Designing a minibinder against a cyanobacterial hydrogenase maturation protease

The target was a hydrogenase maturation protease from Cyanophyceae, or possibly one domain of it. The site was a largely nonpolar helical face bordered by charged and aromatic residues. All the complexes described here were computed models, and all the outcomes were predictions drawn from them rather than measurements.

Target sequence: MNETVMVIGYGNDLYSDDGIGQRVANAIATWHLSTVKSLAVSQLIPKLTTTLASVELVIFVNAYLGSESSQVQVQSLLPSLSSLISGHINDPRSLLALTQASYGYCPTAWLVRVPGLYFEVGDDLSPVAETGIAIALVKIIQILDRNNNLWLNFG

Starting binder, 71 residues: RRRRRLLRRLDEALERFARRQPRGDGEVEITITRDEDEDEDEVERFLRRLFAPYPLRREDGNFVLTLPRRR

Co-folded model of the target and the binder:
Amino acid sequence: MNETVMVIGYGNDLYSDDGIGQRVANAIATWHLSTVKSLAVSQLIPKLTTTLASVELVIFVNAYLGSESSQVQVQSLLPSLSSLISGHINDPRSLLALTQASYGYCPTAWLVRVPGLYFEVGDDLSPVAETGIAIALVKIIQILDRNNNLWLNFG
Amino acid sequence: RRRRRLLRRLDEALERFARRQPRGDGEVEITITRDEDEDEDEVERFLRRLFAPYPLRREDGNFVLTLPRRR
């Protein structure tokens, strides 16, 4: 079974911990898994619907403003027409709704949210963000593991 | 399966570390323990691939992952 997976890490990497999503996507690119592609982007745009229509699974990764006690969150996503109509295009649920409307198809979707502390201009990540990135990599492997093909390729 | 047990141990170790937040200027290091029935070379290859951006070293049959310290 060939399951194609896209990991989309998004956020503005000129703004310190808002670069977490892109860092995760770039780390996953180094895994060199033939069934897993990754994109690092500054924001979600409607152009990505073509990509979403071509995969079986998408994992979105971004930052959220947290505290030192905040945790990496993992949640499944469904398309949200109301989010799309409200114009929240940088919300992955809006992008999923647009994909479904445009192509009649929507991949299985997950969102991994990683806490950050500092979002001012800068290119350094906080220790909380760095720990969160490591956790996110494990969470993403766990999501991929639900499709046994990953373990065969990875190990 | 052994790999899934390792992944679960990793998740638990990292989550415990995240809750305790380091306070000093020193390097942040997380020890990843190896079960006796896990091959050291296999576990190392897996961890190096999983955490490729971060330094990993062997220590007394276990592994130590180094995270960047606070600026």
């Amino acid at each position: 079974m060939n399951e194609t997976v896209m990991v989309i890490g998004y956020g503005n990497d000129l703004y310190s911990d808002d670069g977490i999503g892109q860092r995760v996507a770039n780390a996953i690119a180094t895994w060199h898994l033939s069934t897993v592609k990754s994109l690092a982007v500054s924001q979600l745009i409607p152009k990505l619907t073509t990509t979403l229509a071509s995969v079986e699974l998408v994992i979105f990764v971004n930052a959220y403003l947290g505290s030192e006690s905040s945790q990496v969150q993992v949640q499944s996503l469904l398309p949200s027409l109301s989010s799309l109509i409200s114009g929240h295009i940088n919300d992955p649920r809006s992008l999923l709704a647009l994909t479904q409307a445009s192509y009649g198809y929507c991949p299985t979707a997950w969102l991994v949210r990683v806490p950050g502390l500092y979002f001012e201009v800068g290119d350094d990540l906080s220790p909380v963000a760095e720990t969160g990135i490591a956790i996110a990599l494990v969470k993403i492997i766990q999501i991929l593991d639900r499709n046994n093909n990953l373990w065969l390729n990875f190990g | 399966r052994r790999r899934r047990r390792l992944l679960r141990r990793l998740d638990e170790a990292l989550e415990r570390f995240a809750r305790r937040q380091p306070r000093g200027d020193g390097e942040v290091e997380i020890t990843i323990t190896r079960d006796e029935d896990e091959d050291e070379d296999e576990v190392e290859r897996f961890l190096r691939r999983l955490f490729a951006p971060y330094p990993l070293r062997r220590e007394d049959g276990n592994f130590v992952l180094t995270l960047p310290r606070r600026r």

The binder's first helix laid Leu7 and Leu14 along the target helix bearing Ala134, Ile135 and Ile141. Its second helix and the following loop brought Phe46, Arg49, Leu50, Phe51 and Tyr54 to the same face and to target Trp31, Trp151 and Phe154. Each round applied swaps to the best design so far, and they were carried forward only if predicted binding improved.

1. Following L7Q and Q21M, the binder was predicted to bind more weakly. Binder Leu7 had rested against target Ile141 and Gln142, whereas glutamine kept only Ile141. Binder residue 21 left target Glu68 for Pro127 and Thr131, and binder Phe46 and Arg70 lost target Trp151 and Pro127, respectively. A polar amide may have been a poor partner for Ile141, though either swap could have been responsible.

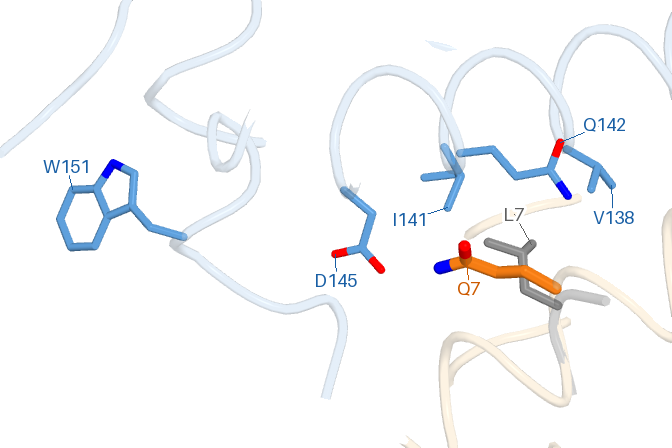
L7Q beside target Ile141, Gln142 and Trp151, with the old side chain in gray, the new one in orange and target residues in blue. The close-ups each come from a single predicted structure, whose polar contacts are dashed; the text goes by what most predictions agree on, which may be fewer bonds.

2. L7I with R70Y left an about equally good binder in the prediction, so the starting design stayed. Isoleucine preserved the packing of leucine against target Ile141 and Gln142. Binder Tyr70 spread along the target loop from Asp124 to Pro127, where arginine had met only Pro127, but the wider contact came with no clear net benefit.

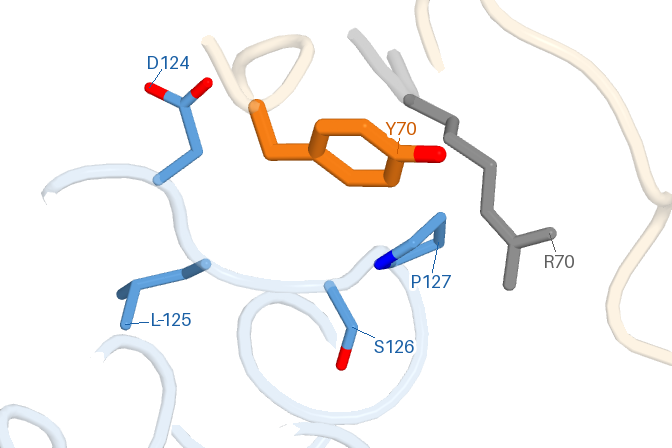
R70Y along target Asp124 to Pro127, with the old binder laid onto the new pose.

3. Applied together, L50H and Y54H were predicted to be highly detrimental to binding. Binder Leu50 had nestled among target Trp31, Leu137, Ile141 and Phe154, while binder Tyr54 had covered target Ala134 and hydrogen-bonded to Glu130. The variant could not be placed reliably. Burying polar histidine rings against these largely nonpolar surfaces was a plausible cost.

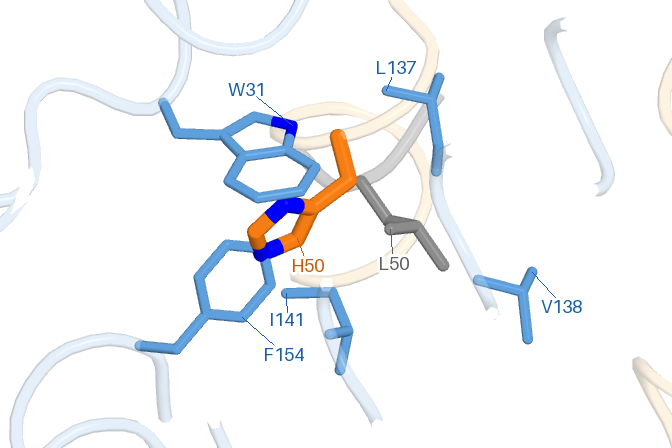
L50H among target Trp31, Leu137, Ile141 and Phe154, with the variant laid onto the earlier pose.

4. Given D11L and E15W, the binder was expected to bind far worse. Binder Asp11 and Glu15 had both formed salt bridges with target Lys139, and Glu15 had also leaned on target Ile135. Neither replacement could pair with the lysine's charge, which may explain the decline, although the model was too uncertain to locate the new side chains.

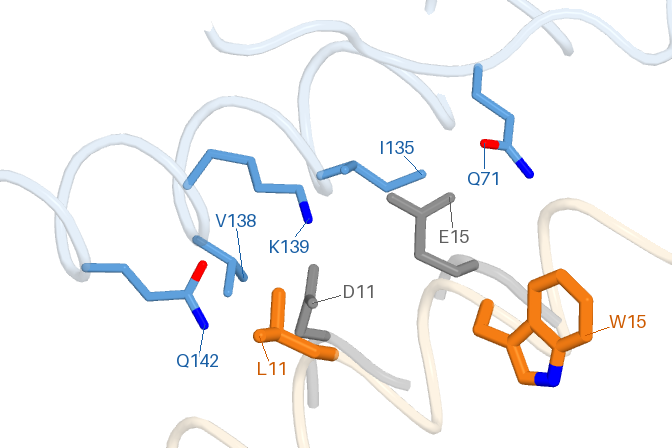
D11L and E15W near target Ile135 and Lys139, with the variant laid onto the earlier pose.

5. Owing to L7Y, F46Y, F51Y and R70E, the modelled complex weakened greatly. The original residues had touched, in that order, target Ile141 and Gln142, Trp151 and Phe154, Ala134 and Val138, and Pro127. No dependable arrangement emerged for their replacements. The tyrosines may have carried hydroxyl groups into places without hydrogen-bond partners, but no single swap could be blamed.

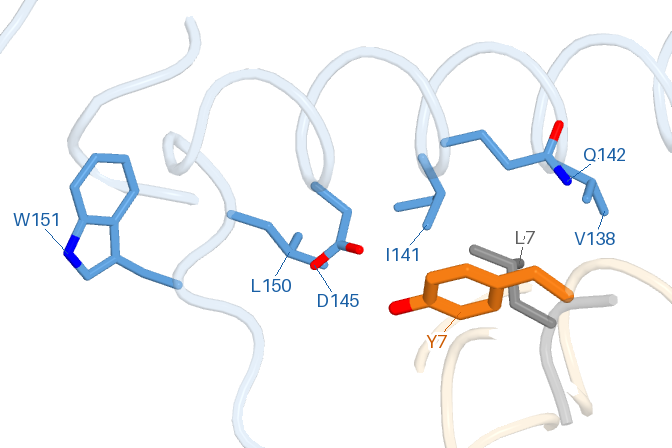
L7Y near target Ile141, Gln142 and Trp151.

6. After D11E and R49Y, predicted binding was weaker, and the binder's placement became uncertain. Binder Arg49 had lain against target Trp31 and Phe154 and hydrogen-bonded to their backbones and that of Asn153, a network that a tyrosine hydroxyl could hardly reproduce. Glutamate at binder position 11 retained the charge that had paired with target Lys139, though its extra length might also have mattered.

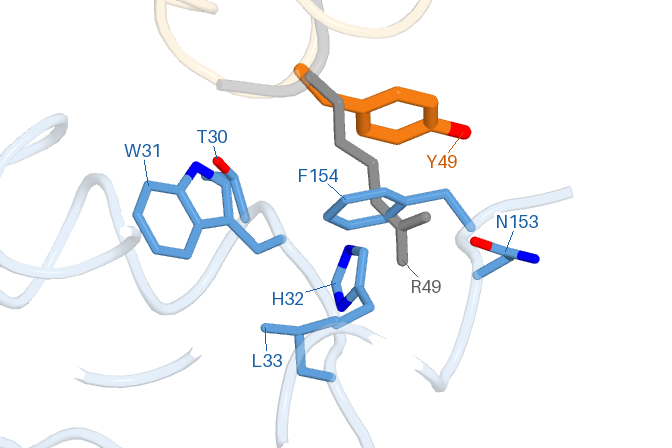
R49Y near target Trp31, Asn153 and Phe154.

7. E15Y and Y54W made for a weaker predicted binder. Binder residue 15 exchanged its salt bridge to target Lys139 and its packing on Ile135 for a hydrogen bond and contact with target Gln71. Binder Trp54 reached target Ile133 and Leu137 as well as Ala134, but gave up tyrosine's hydrogen bonds to Glu130. Binder Pro53 and Arg70 also slipped off target Ala27 and Pro127. The added nonpolar contact apparently did not repay the combined disturbance.

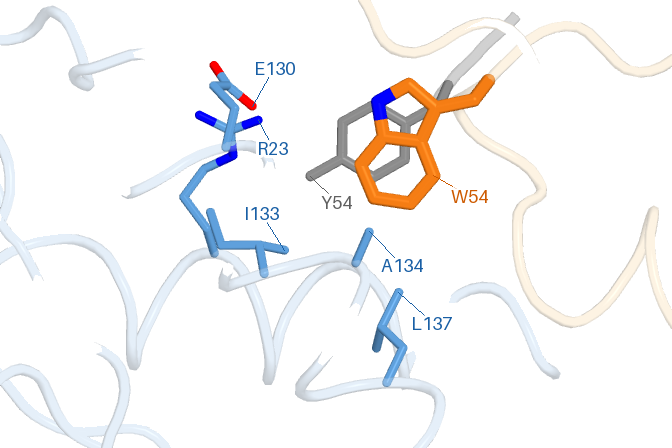
Y54W beside target Glu130, Ile133, Ala134 and Leu137.

8. The set L14I, A18L, R19E and Y54A was predicted to be very harmful to binding, and it yielded no trustworthy pose. Binder Leu14 had sat on target Ala134 and Ile135, whereas binder Ala18 and Arg19 had only grazed the target. Branching next to the backbone at position 14 may have spoiled the fit, and alanine at 54 removed the ring that had covered target Ala134.

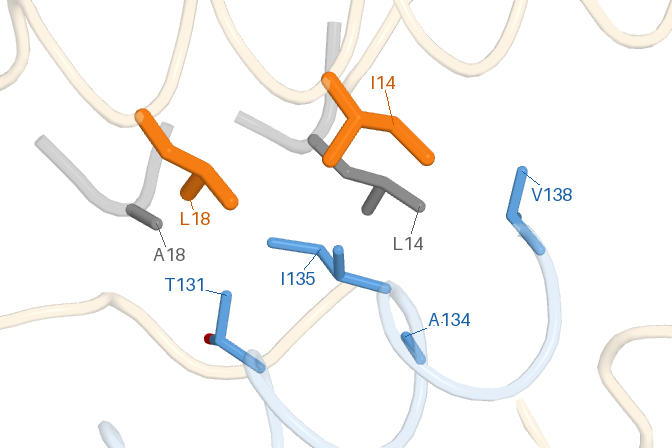
L14I and A18L near target Thr131, Ala134 and Ile135.

9. With L7F and L14I, the binder was expected to bind much worse. Both leucines had faced the target helix, one at Ile141 and Gln142 and the other at Ala134 and Ile135. The replacements were also hydrophobic, which suggested a problem of size or shape, but their positions could not be modelled with confidence.

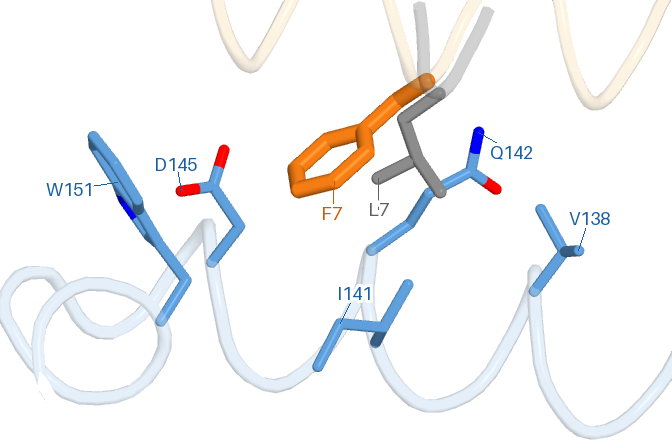
L7F near target Val138, Ile141, Gln142 and Trp151.

10. Owing to Y54F and P68A, the modelled complex strengthened greatly, and this became the best design so far. Binder Phe54 lost tyrosine's hydrogen bonds to target Glu130 but lay against Ile133 as well as Ala134. Binder Ala68 gave up proline's contact with target Glu130, and binder Arg70 left target Pro127. A plain ring may have suited the nonpolar patch, or removing proline may have relaxed the loop, but the contacts alone did not explain so large a gain.

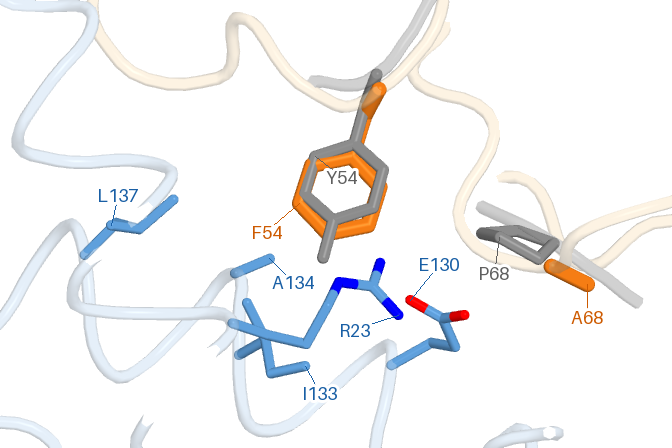
Y54F and P68A beside target Glu130, Ile133 and Ala134.

11. Following R3L and A52P, the binder was predicted to hold the target more weakly. Leucine at binder position 3 still touched target Trp151, but could not offer the attraction of a cation for an aromatic ring. Binder Pro52 met target Ala27, where alanine had only brushed Thr30, and binder Phe54 gained target Glu130. The lost charge or a stiffened loop may have outweighed these additions.

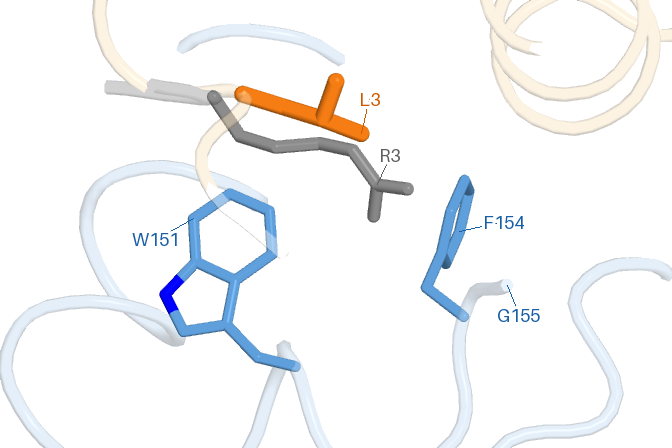
R3L beside target Trp151, Phe154 and Gly155.

12. L7I and G24P left predicted binding about as good as before, and were not kept. Binder Ile7 met the same target residues as leucine had, now Ile141, Gln142 and Trp151. Binder Pro24 just skimmed target Pro127, where glycine had made no lasting contact. Elsewhere, binder Phe17 and Arg49 gained packing on target Thr131 and Trp31, while binder Asp11 lost its packing on target Lys139.

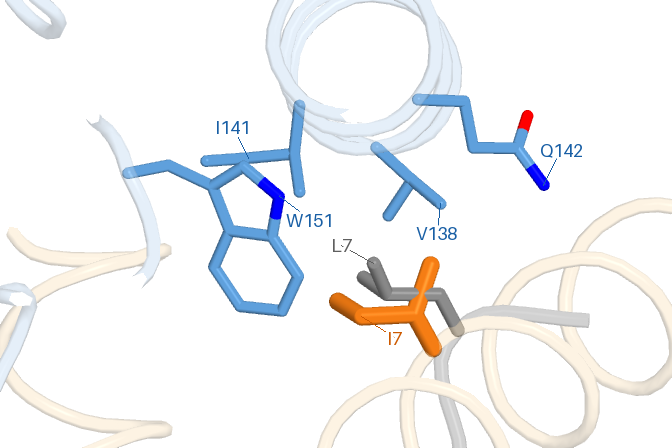
L7I beside target Ile141, Gln142 and Trp151.

13. Applied to this binder, R3L and R70Y were predicted to be detrimental. Binder Tyr70 found target Pro127, which arginine no longer held. However, binder Leu3 scarcely reached target Trp151, on which arginine had rested, and binder Leu7 lost target Gln142. This second decline involving R3L suggested that Arg3 was useful, although that swap was never made alone.

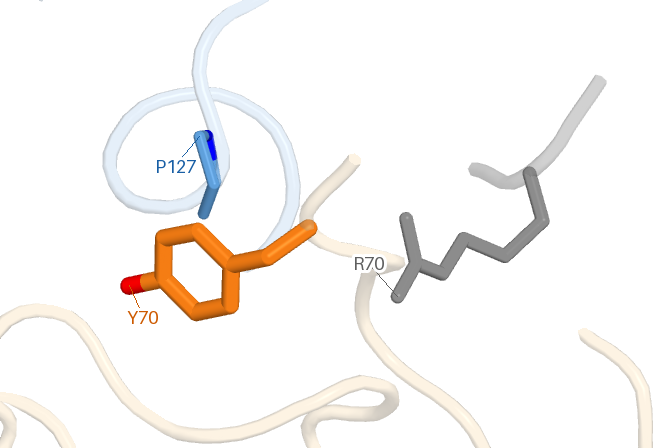
R70Y beside target Pro127, with the old binder laid onto the new pose.

14. Given R4A, E15N, L50M and F51Y, the binder was expected to bind far worse. The first two swaps removed salt bridges to target Asp145 and Lys139. Binder Met50 kept a backbone hydrogen bond to target Trp31 but no longer packed against that ring or Phe154. Binder Tyr51 moved from target Val138 to Leu137 and hydrogen-bonded to the backbone of Ala134, a residue that binder Phe54 ceased to cover. Both charge pairing and nonpolar fit seemed to have suffered.

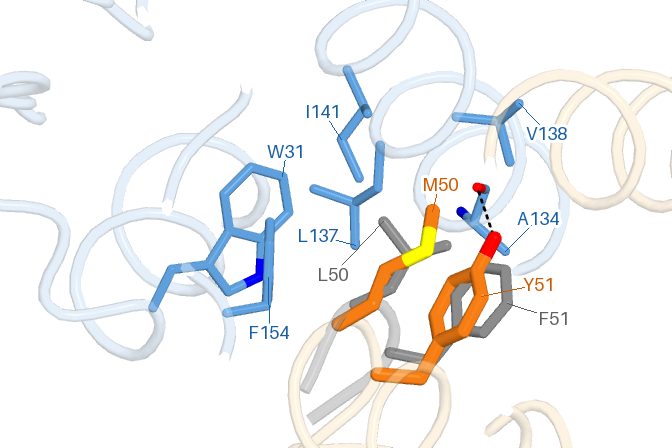
L50M and F51Y among target Trp31, Ala134, Leu137, Val138 and Ile141.

15. With L7I and V28L, the computed complex strengthened, and both swaps were carried forward. Binder Ile7 retained target Ile141, Gln142 and Trp151. The longer Leu28 of the binder settled against target Pro127, which valine had hardly reached, and binder Arg49 regained packing on target Trp31. Since L7I had twice appeared in neutral pairs, V28L was the likelier contributor, though this remained an inference.

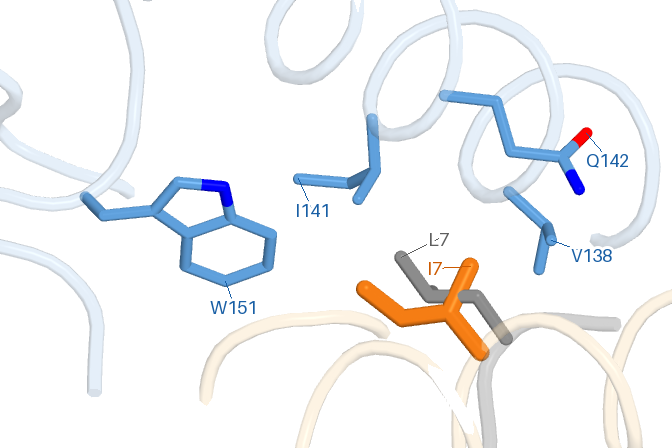
L7I beside target Val138, Ile141, Gln142 and Trp151.

16. Following L14V and A68L, predicted binding was much weaker, with no reliable placement on the target. Valine was shorter than the binder leucine that had reached target Ala134 and Ile135, and less favorable in a helix. Binder Ala68 had made no steady contact, so the effect of enlarging it was unclear. As with isoleucine earlier, branching near the backbone at position 14 accompanied a large loss.

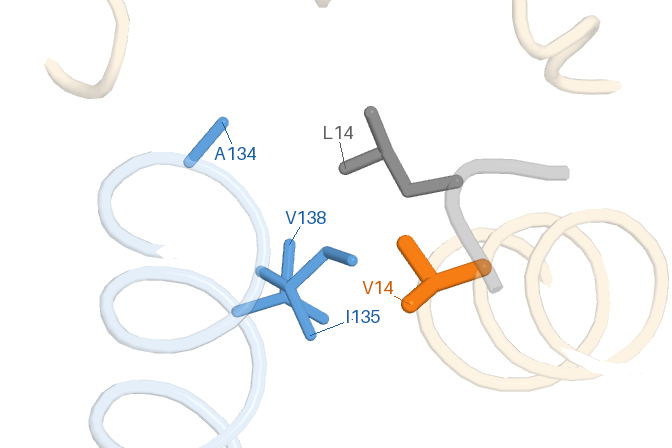
L14V near target Ala134, Ile135 and Val138.

17. F17Y, R19E, F46L and L50E left a far weaker predicted binder, whose pose was unresolved. Binder Phe17 and Arg19 had been marginal to the interface, but Phe46 had lain against target Trp151 and Phe154, and binder Leu50 had filled the nonpolar hollow beside target Trp31. A carboxylate would be costly to bury there, and losing the ring at 46 may have added to the penalty.

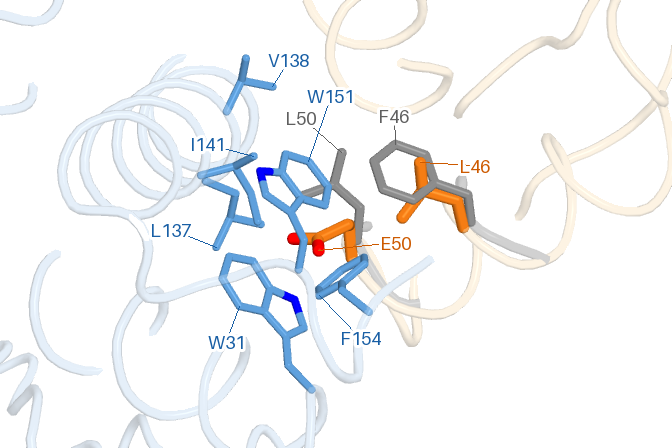
L50E and F46L near target Trp31, Ile141, Trp151 and Phe154, with the variant laid onto the earlier pose.

18. Applied together, R1D, F51L, L67N and R70Y were predicted to be beneficial, and all were kept. Binder Leu51 touched target Ala134 and Leu137, where phenylalanine had touched Ala134 and Val138. Binder Asn67 traded leucine's packing on target Thr131 for a hydrogen bond to Glu130. Binder Tyr70, replacing an unengaged arginine, lay against target Arg23, Leu125 and Ile133, while residue 1 of the binder remained free. Binder Leu10 and Gln21 also gained contacts, while Leu28, Arg49 and Leu50 shed some, so the gain could not be traced to one swap.

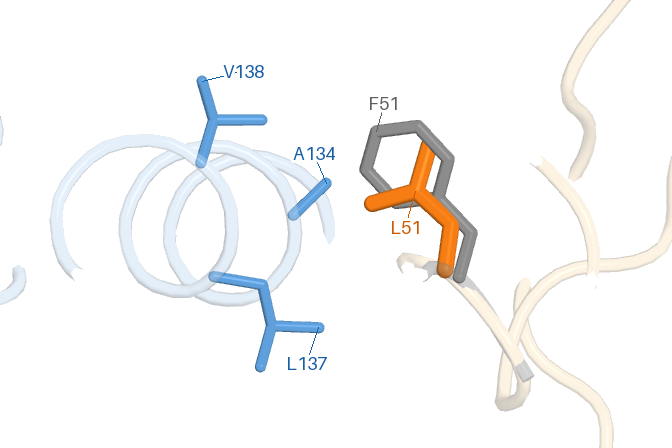
F51L beside target Ala134, Leu137 and Val138.

19. Given L14M, L28S, F46M and R49W, the binder was expected to bind much worse. Binder Met14 added target Val138, but binder Ser28 lost leucine's packing on target Glu130 and Thr131, and binder Met46 lost target Phe154. Binder Trp49 covered more nonpolar surface while giving up arginine's hydrogen bonds to the backbone of target Asn153 and Phe154. Binder Gln21 also let go of target Pro127 and Val128. The extra packing apparently could not offset these losses.

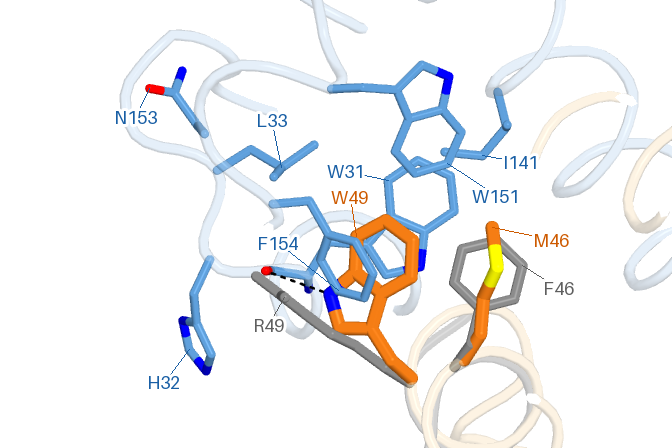
R49W and F46M among target Trp31, Trp151, Asn153 and Phe154.

The best design overall came from round 18 and carried R1D, L7I, V28L, F51L, Y54F, L67N, P68A and R70Y. It was predicted to bind far better than the starting binder, and its interface was modelled with confidence.

Final sequence: DRRRRLIRRLDEALERFARRQPRGDGELEITITRDEDEDEDEVERFLRRLLAPFPLRREDGNFVLTNARYR

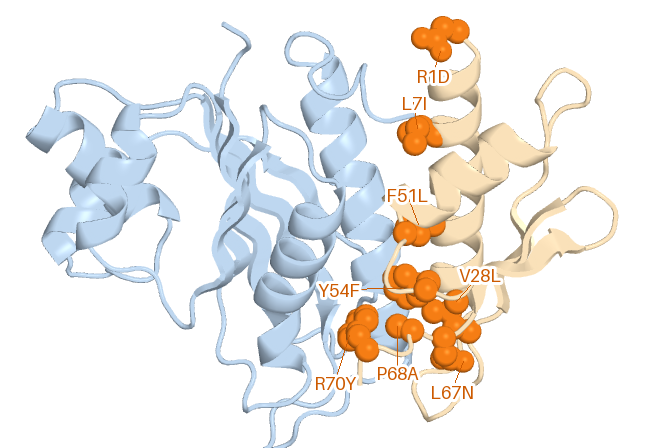
The final complex, with the target in pale blue, the binder in pale orange and side chains that differ from the start as orange spheres.

The predictions favored a closely fitted nonpolar center. On the binder, this meant leucine or isoleucine at 7 against target Ile141, leucine at 14 against target Ala134 and Ile135, phenylalanine at 46 against target Trp151 and Phe154, and leucine at 50 beside target Trp31. Phenylalanine or leucine at 51 and phenylalanine at 54 completed the cover around target Ala134.

Around that center, they favored binder Arg4 opposite target Asp145, binder Asp11 and Glu15 opposite target Lys139, binder Arg3 on target Trp151, and binder Arg49 bonded to the target backbone. Leu28, Asn67, Ala68 and Tyr70 in the binder's loops accompanied gains, although Tyr70 did so in only one combination.

They disfavored sets of swaps that put polar or charged groups in the center, placed aromatic rings at 7 or isoleucine or valine at 14, or removed the surrounding salt bridges. Because swaps always came in groups, each preference was an inference, and a wider contact did not by itself mean stronger predicted binding.